A protein surface that mixes exposed hydrocarbon with charged side chains poses a double problem: a binder has to cover the oily parts without leaving a nearby charge cut off from both water and a partner. The site considered here, on a kinesin light chain from Rotaria, is such a surface, a mostly helical patch where leucines lie close to glutamate and lysine. The binder is an antibody Fv, whose heavy and light chains are called HC and LC. All the structures and binding effects described here come from computation, and none has been measured at the bench.

The target, which may be a single domain of the protein: MGEYSKALEYYEKDLDIMKKALPSTHPHLAMSYNNIGAVYNDMGEYSKALEYYEKDLDIMKEALPPAHPDLASSYSCIGKVHKNMGEYSKALPLLEKALSIRLKSLPSTHPHIKSVLNAIARVKEKF

The starting antibody: VH: QVQLQESGAELVRPGASVKLSCKASGYNFTSKYMNWVKQRPGQGLEWIGNIYPGNGNTNYNQKFKDKATLTVDKSSNTAYIQLSSPTSEDSAVYYCTREDGPNSYWGQGTTLTVSA VL: DIQLTQSPALMSASPGEKVTMTCSASSSITLDYWYQQKPRSSPKPWIYLVIQLLSGVPARFSGSGSGTSYSLTISSMEAEDAATYYCQQRREPFITFGGGTKLELK

Backbone model:
Amino acid sequence: MGEYSKALEYYEKDLDIMKKALPSTHPHLAMSYNNIGAVYNDMGEYSKALEYYEKDLDIMKEALPPAHPDLASSYSCIGKVHKNMGEYSKALPLLEKALSIRLKSLPSTHPHIKSVLNAIARVKEKF
Amino acid sequence: QVQLQESGAELVRPGASVKLSCKASGYNFTSKYMNWVKQRPGQGLEWIGNIYPGNGNTNYNQKFKDKATLTVDKSSNTAYIQLSSPTSEDSAVYYCTREDGPNSYWGQGTTLTVSA
Amino acid sequence: DIQLTQSPALMSASPGEKVTMTCSASSSITLDYWYQQKPRSSPKPWIYLVIQLLSGVPARFSGSGSGTSYSLTISSMEAEDAATYYCQQRREPFITFGGGTKLELK
Repeated sequence: MGEYSKALEYYEKDLDIMKKALPSTHPHLAMSYNNIGAVYNDMGEYSKALEYYEKDLDIMKEALPPAHPDLASSYSCIGKVHKNMGEYSKALPLLEKALSIRLKSLPSTHPHIKSVLNAIARVKEKF
Repeated sequence: QVQLQESGAELVRPGASVKLSCKASGYNFTSKYMNWVKQRPGQGLEWIGNIYPGNGNTNYNQKFKDKATLTVDKSSNTAYIQLSSPTSEDSAVYYCTREDGPNSYWGQGTTLTVSA
Repeated sequence: DIQLTQSPALMSASPGEKVTMTCSASSSITLDYWYQQKPRSSPKPWIYLVIQLLSGVPARFSGSGSGTSYSLTISSMEAEDAATYYCQQRREPFITFGGGTKLELK
């Protein structure tokens, strides 16, 4: 219960410091946004999770090539939030994009491929 | 173990309505969609539609919307496909099939022959 | 509606040859299954979600692809691999099958 509030306090303090020290498009800000998004997702605060994950994605799209593994992680995180919201038609394209990127760079036994395949399977079961 | 047992082969005259069955066992019948698939001799697989036994909801391939009617009997764990006004184009093997993640279970198929 | 186009419709291979067949989708999907079907038998699920070989499927089989282009590969043809292979996808409640690739032993 209180562990989520303390984690957010820590991450938001860290973010505030980084915002003062770094340009608004810096990749370390994307990491902070991702961490905060993950906490909100675990809390069930999905609208806030999406807000932070979209900020993560915006920076990553500008900073990374389209097939970069970190970009796949951003798509996977957003897709999983939509899955948790029951928004399966929004979730599926994002998860499929993450899978497409990961299959180009990772072996089929890699945990990240298994994770996104499991998420896709759960979304498809709901259709 | 999951089993899908289909009814036996049928020979019918054109226009005589026919109803094929698929008895399911080894899983919770009401919790998974049951699909029906058509395969004409020497040809590929065509999805006809599916039914959710828990609430009776159906989805049809548009090609089969006016041909096939899918129903279930929850008390006997049996799914049915009824074909209206059969023609020679309806002569095929009909499969019931159920997906559950990596699992895809198929009945043995029912051969329907529509005579001239 | 999503259409799946398999290519070639018919092919043959000698024992030991590498076999590759394709499944093209009309729009971006994740391919759900490859099926193997032998004469007078029900289709058997063979590969799940693009890459996952199902129980009892020989290691010489593999699946690959993403978006609109998918492949099934046999690294070294065996006589028992002669069959018809179908790809399948599911989007929402609808299922689409490819037209099949018939693989014959040369």

Residues are numbered sequentially along each chain, not by an antibody scheme. At the start, LC supplies the interface. LC Leu49 and Ile51 cover a nonpolar stretch around target Leu117, while LC Asp32 forms a salt bridge with target Lys124 and LC Arg91 does the same with target Glu96. Each trial edits the parent sequence, meaning the best design so far.

Trial 1 makes HC D100K, and predicted binding is essentially unchanged. The edit reverses a charge in CDR-H3, the third HC binding loop, but neither aspartate nor lysine keeps a lasting contact with the target, which may be why the sign matters so little. The parent sequence keeps its aspartate.

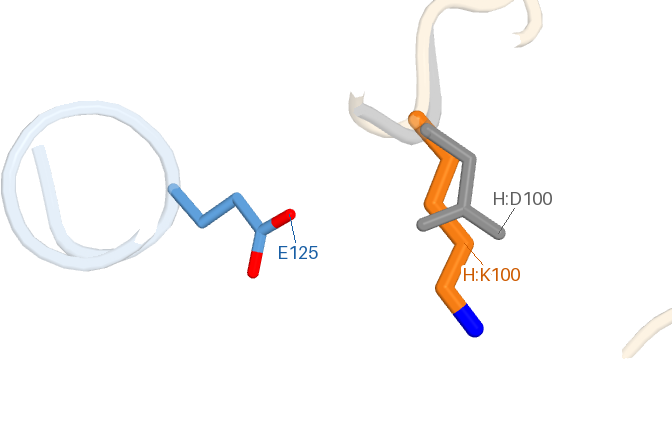
HC D100K is shown with target Glu125; in the close-ups, the old side chain is gray, the new one orange and target residues blue. The close-ups each come from a single predicted structure, whose polar contacts are dashed; the discussion ignores those that don't recur across predictions.

Trial 2 combines HC P102E with LC I51F, for a predicted gain. In CDR-L2, Phe51 rests against target Leu103, Ser108 and Leu117, just as the isoleucine does, while neighboring LC Gln52 loses its contact with Leu117. A broad aromatic ring may cover those leucines more fully. HC position 102 holds no contact in either form, but the edits arrive together, so neither can claim the credit. Both enter the parent sequence.

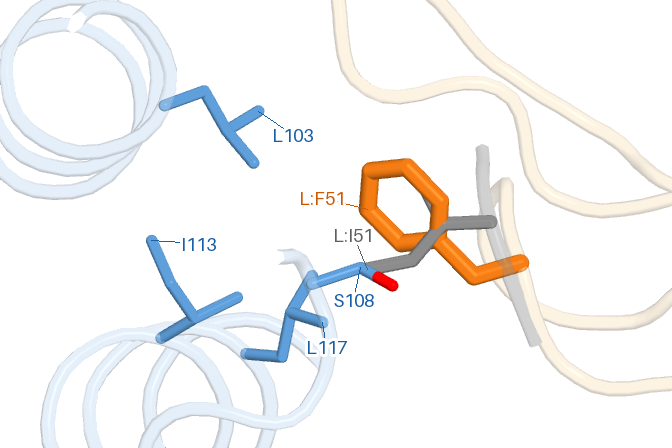
LC I51F is shown with target Leu103, Ser108, Ile113 and Leu117.

In trial 3, LC L49Y is predicted to weaken binding sharply. Leu49, also in CDR-L2, sits against target Leu117 and Ala121, and with tyrosine there the antibody can no longer be placed reliably on the target. An alanine lets a partner come very close to a helix, so a plausible reading is that the longer, hydroxyl-tipped ring has no room. Leucine stays.

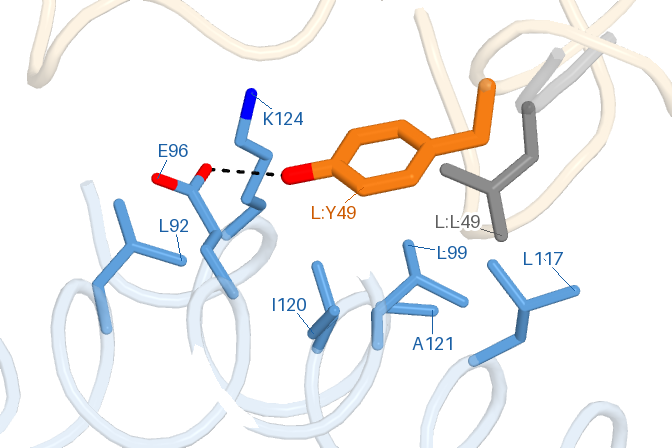
LC L49Y appears among target residues including Leu117, Ile120, Ala121 and Lys124.

Trial 4 brings together HC N28T, HC N103D and LC F51I, and the result is a predicted loss. Neither HC position engages the target before or after. The restored LC Ile51 still meets target Ser108 and Leu117 but this time falls short of Leu103. That fits the idea that the ring covers this patch better, although the HC edits could also contribute. All three edits are dropped.

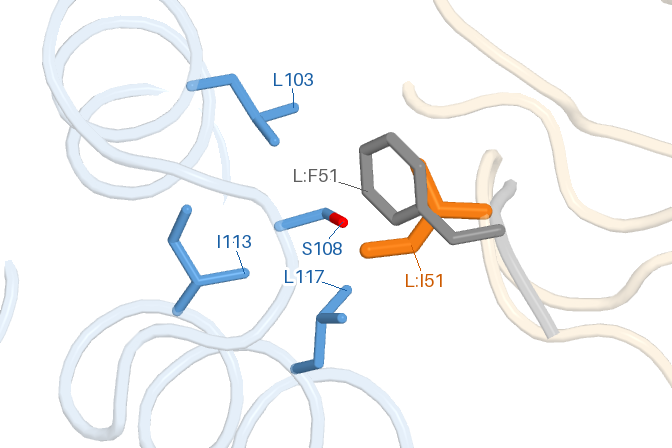
LC F51I is drawn beside target Leu103, Ser108, Ile113 and Leu117.

LC F51E, in trial 5, gives a large predicted loss. The ring that lies on target Leu103 and Leu117 becomes a carboxylate, and no dependable bound structure emerges. Stripping water from a charge is costly, and leucines offer nothing in return, so this position probably needs a nonpolar side chain. The parent sequence retains Phe51.

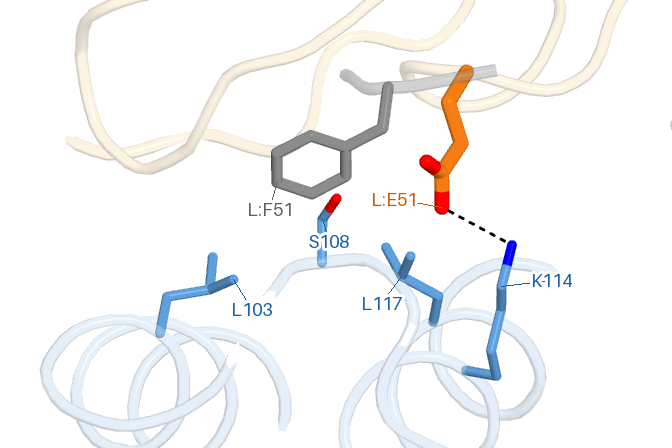
LC F51E is shown with target Leu103, Ser108, Lys114 and Leu117.

Trial 6 pairs LC I29Y with LC D32L and is predicted to weaken binding greatly. Both sit in CDR-L1, where Ile29 only grazes target Glu96 but Asp32 lies against target Lys124 and pairs with its charge. Leucine cannot make that salt bridge, which is an obvious suspect. Still, the variant's position on the target is uncertain, and the bulky tyrosine may do harm of its own. Neither edit is kept.

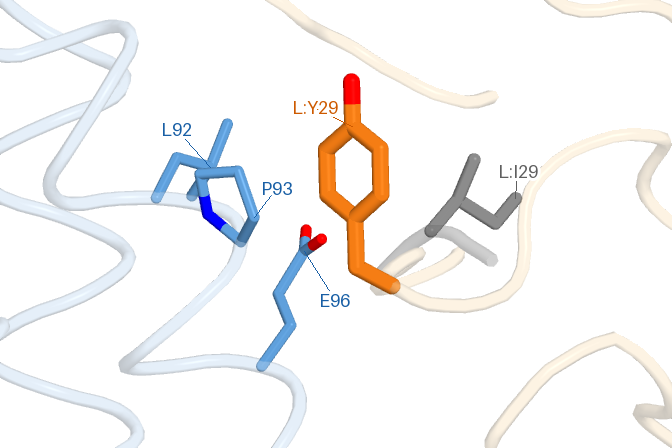
LC I29Y, with the variant overlaid on the earlier design's pose, is shown near target Leu92, Pro93 and Glu96.

Trial 7 tests LC I29V alone and returns a predicted loss. Valine is just one carbon smaller, and it brushes target Glu96 as lightly as isoleucine does, so the contacts do not explain the result. Perhaps LC Ile29 works within the antibody, supporting the loop that presents its neighbors to the target. Isoleucine remains.

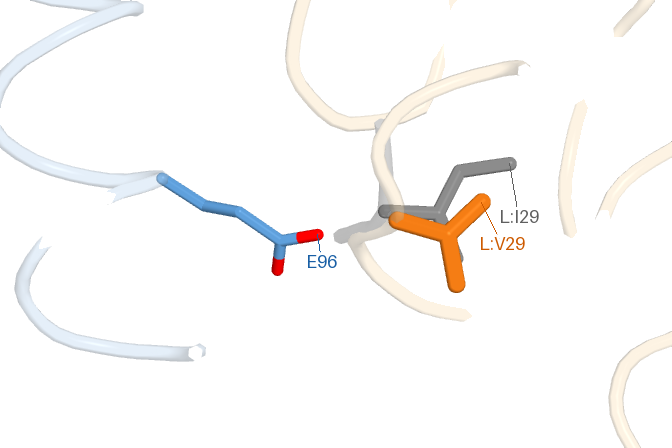
LC I29V is drawn with target Glu96.

In trial 8, LC T30H and LC D32Y together produce a large predicted loss. In the parent sequence, Thr30 nestles against target Glu96 and Ile120, hydrogen bonding to Glu96 through its side chain and to Glu96 and Lys124 through its backbone. The variant has no trustworthy docked arrangement. Two new rings may crowd this area, and the salt bridge from LC Asp32 is again removed, but the effects cannot be separated. Both edits are discarded.

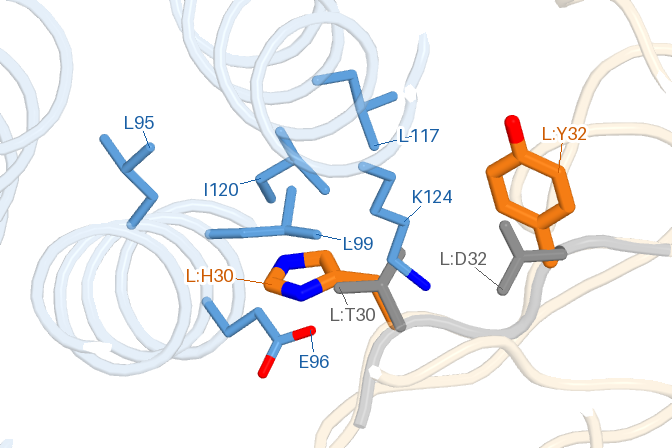
LC T30H and D32Y, overlaid on the earlier design's pose, are shown with target residues including Glu96, Leu99, Ile120 and Lys124.

Trial 9 makes LC T30K and LC E92F, which are predicted to weaken binding severely. Lysine might look like a partner for target Glu96, yet it would also bring positive charge close to target Lys124 and the nonpolar Ile120. Meanwhile LC Glu92, in CDR-L3, touches target Phe127 and hydrogen bonds to target Ser89, a bond that a phenylalanine side chain cannot make. The modelled complex is too uncertain to show which change matters, and the parent sequence stands.

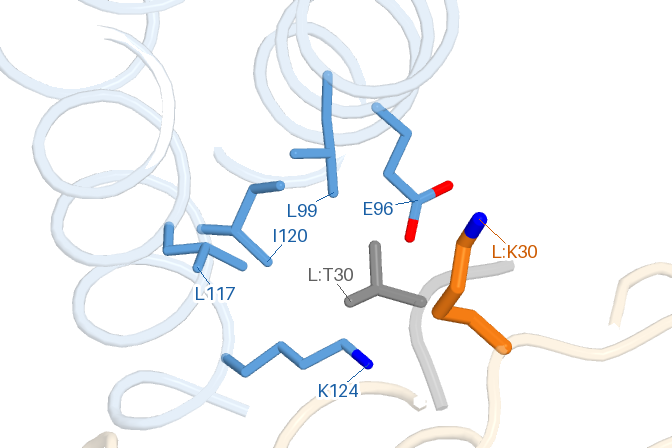
LC T30K appears with target Glu96, Leu99, Leu117, Ile120 and Lys124.

With LC I29R, trial 10 yields a large predicted loss. The isoleucine has only its faint contact with target Glu96 to give up, yet the arginine variant finds no convincing fit, despite the opposite charge nearby. This again suggests a structural job, one that a long, charged side chain would do poorly. The edit is set aside.

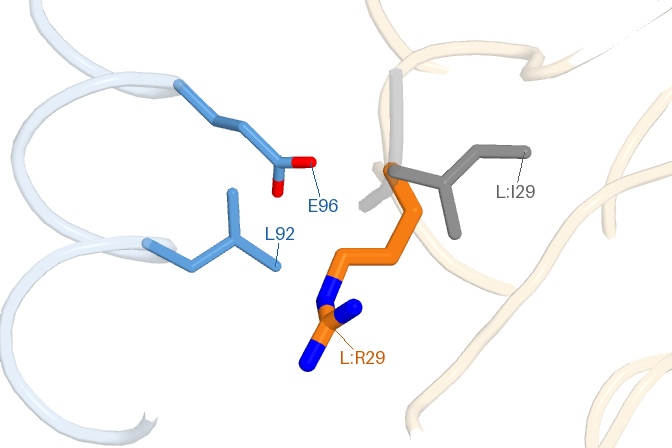
LC I29R is shown with target Leu92 and Glu96.

Trial 11, LC I29H, is predicted to weaken binding, though less than arginine does. The glancing contact with target Glu96 gives way to an ill-defined binding geometry. Since smaller, charged and polar aromatic replacements all fall short, both the shape and the oiliness of isoleucine probably matter, and it stays in place.

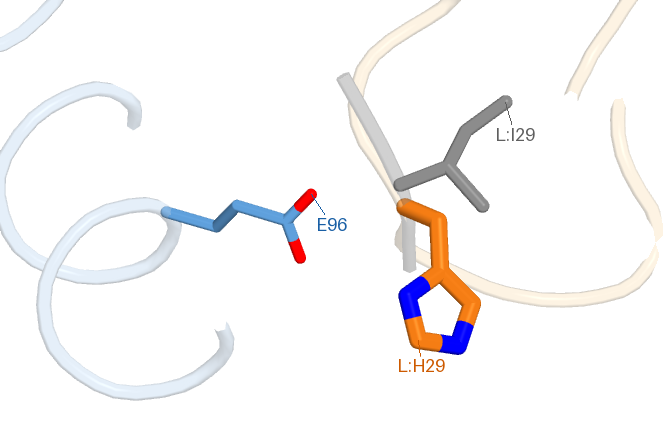
LC I29H is drawn beside target Glu96.

Trial 12 introduces LC P93I and brings a predicted gain. Proline at this CDR-L3 position makes no persistent contact, whereas isoleucine leans on target Phe127. A branched hydrocarbon suits an aromatic ring, and removing proline may also let the backbone settle differently. Because the edit comes alone, the gain belongs to it, and it joins the parent sequence.

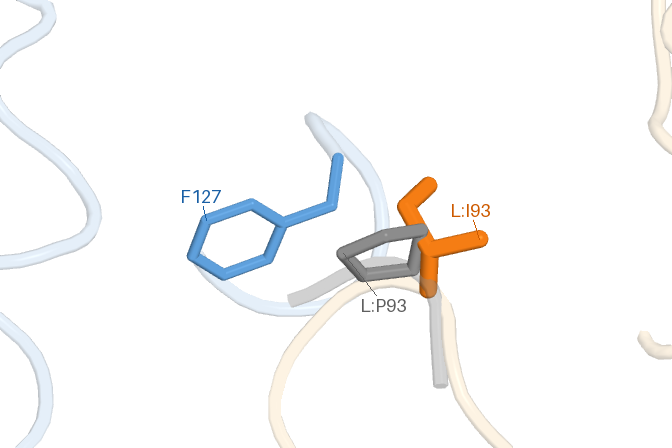
LC P93I is shown with target Phe127.

In trial 13, HC Y33R, Y52K and D100K are together predicted to strengthen binding. Where Tyr33 in CDR-H1 only skims target Phe127, arginine hydrogen bonds to that residue's backbone, a natural role for a long side chain rich in donors. The backbone of HC Gly101 also gains a hydrogen bond to target Glu125, while LC Ile93 loses touch with Phe127. Neither new lysine has a stable contact, and D100K made no clear difference alone. Arg33 is therefore the likeliest contributor, though it is not isolated. All three edits carry forward.

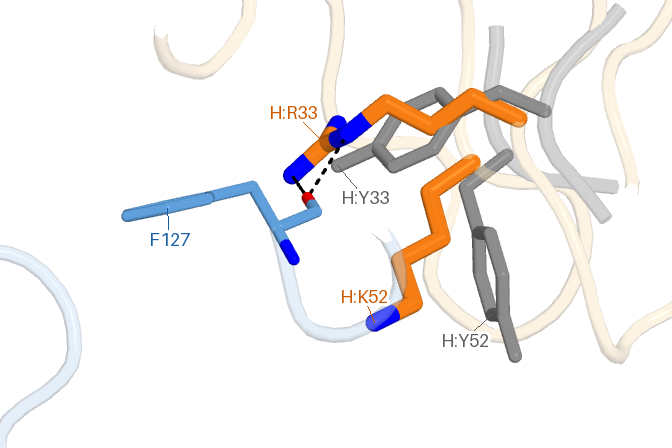
HC Y33R and Y52K are drawn with target Phe127.

Trial 14, LC S28G, leaves predicted binding about level. Serine and glycine alike make only marginal contact with target Glu96 from the edge of CDR-L1. LC Arg91 picks up a contact with target Leu92, to no evident benefit, and the parent sequence keeps its serine.

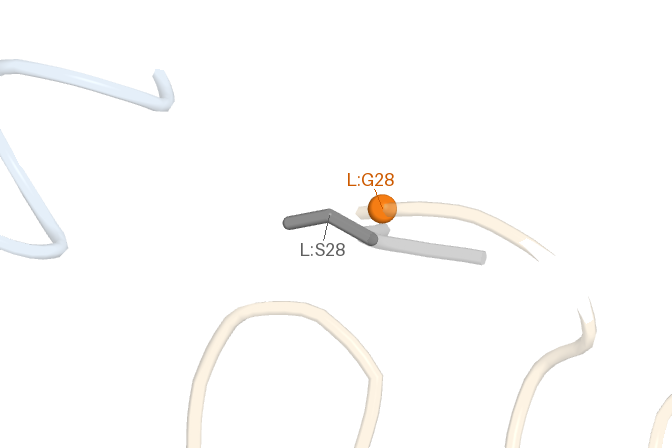
LC S28G is shown with no target residue close enough to be drawn.

Trial 15 couples HC G54A with LC T30L, with no appreciable change in predicted binding. HC position 54, in CDR-H2, stays out of steady contact. LC Leu30 gives up the hydrogen bonds to target Glu96 and Lys124, but still lies against Glu96 and Ile120 and now reaches Leu99. LC Tyr48 also gains contact with target Ala121, and LC Leu49 with Ala121 and Lys124. Added packing may roughly repay the lost polar bonds. Neither edit is adopted.

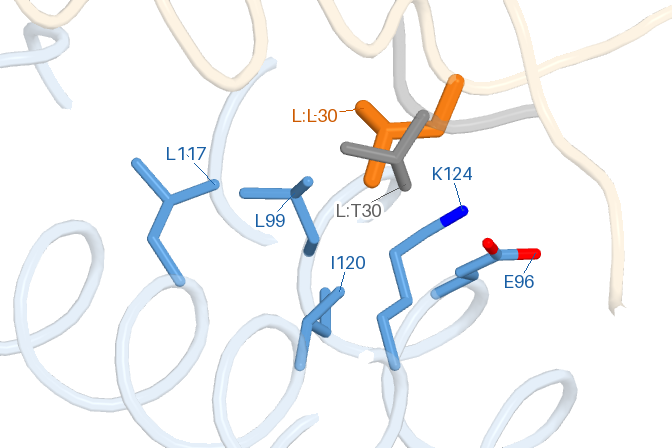
LC T30L appears with target Glu96, Leu99, Leu117, Ile120 and Lys124.

Trial 16 combines HC N103D with LC T30L, and this pairing is predicted to strengthen binding. Leu30 again trades the threonine's hydrogen bonds for nonpolar contact, here with target Leu99 and Ile120. HC Asp103 holds no contact itself, but the contacts of its loop change: HC Lys100 settles against target Glu125, and HC Glu102 forms a salt bridge with target Arg122. There are likely costs, as Glu102 also approaches the like-charged Glu125 and HC Gly101 loses its hydrogen bond. Comparison with trial 15 suggests that Asp103 helps indirectly, although that trial also carries G54A. Both edits are kept.

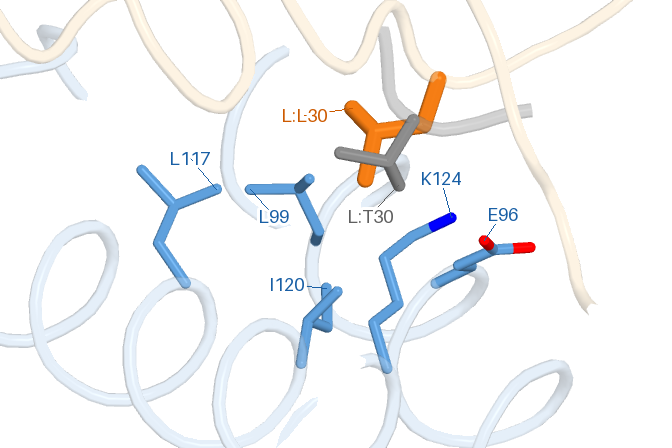
LC T30L in this variant is drawn with target Glu96, Leu99, Leu117, Ile120 and Lys124.

The design from trial 16 is the best overall, with a confidently modelled interface and a large predicted gain over the start. It carries HC Y33R, Y52K, D100K, P102E and N103D, along with LC T30L, I51F and P93I. In its modelled complex, LC Ile93 is back against target Phe127, and HC Lys32 hydrogen bonds to the backbone of target Glu125.

The final sequence: VH: QVQLQESGAELVRPGASVKLSCKASGYNFTSKRMNWVKQRPGQGLEWIGNIKPGNGNTNYNQKFKDKATLTVDKSSNTAYIQLSSPTSEDSAVYYCTREKGEDSYWGQGTTLTVSA VL: DIQLTQSPALMSASPGEKVTMTCSASSSILLDYWYQQKPRSSPKPWIYLVFQLLSGVPARFSGSGSGTSYSLTISSMEAEDAATYYCQQRREIFITFGGGTKLELK

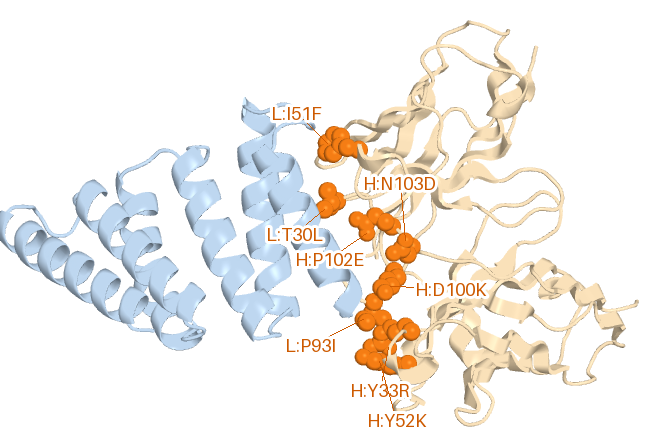
The whole final complex is shown with the target in pale blue, the binder in pale orange and the side chains that differ from the start as orange spheres.

Against this target, the predictions favor a well-fitted nonpolar center supplied by LC. That means phenylalanine at position 51 over target Leu103 and Leu117, leucine at 49 against Leu117 and Ala121, and isoleucine at 93 beside Phe127. LC position 30 accepts either a hydrogen-bonding threonine or a leucine that reaches target Leu99, and the best design has the leucine alongside HC Asp103. LC position 29 does best as isoleucine, even though it hardly meets the target.

Around that center, the favored design gives the target's polar groups partners: LC Asp32 for Lys124, LC Arg91 for Glu96, LC Glu92 for Ser89, HC Glu102 for Arg122 and HC Arg33 for the backbone of Phe127. The evidence for these is less direct, since none is tested by a lone edit. The predictions argue against a negative charge at LC 51, a tyrosine at LC 49 and every replacement tried at LC 29, and more tentatively against exchanging LC Asp32 or Glu92 for a bulky, uncharged side chain.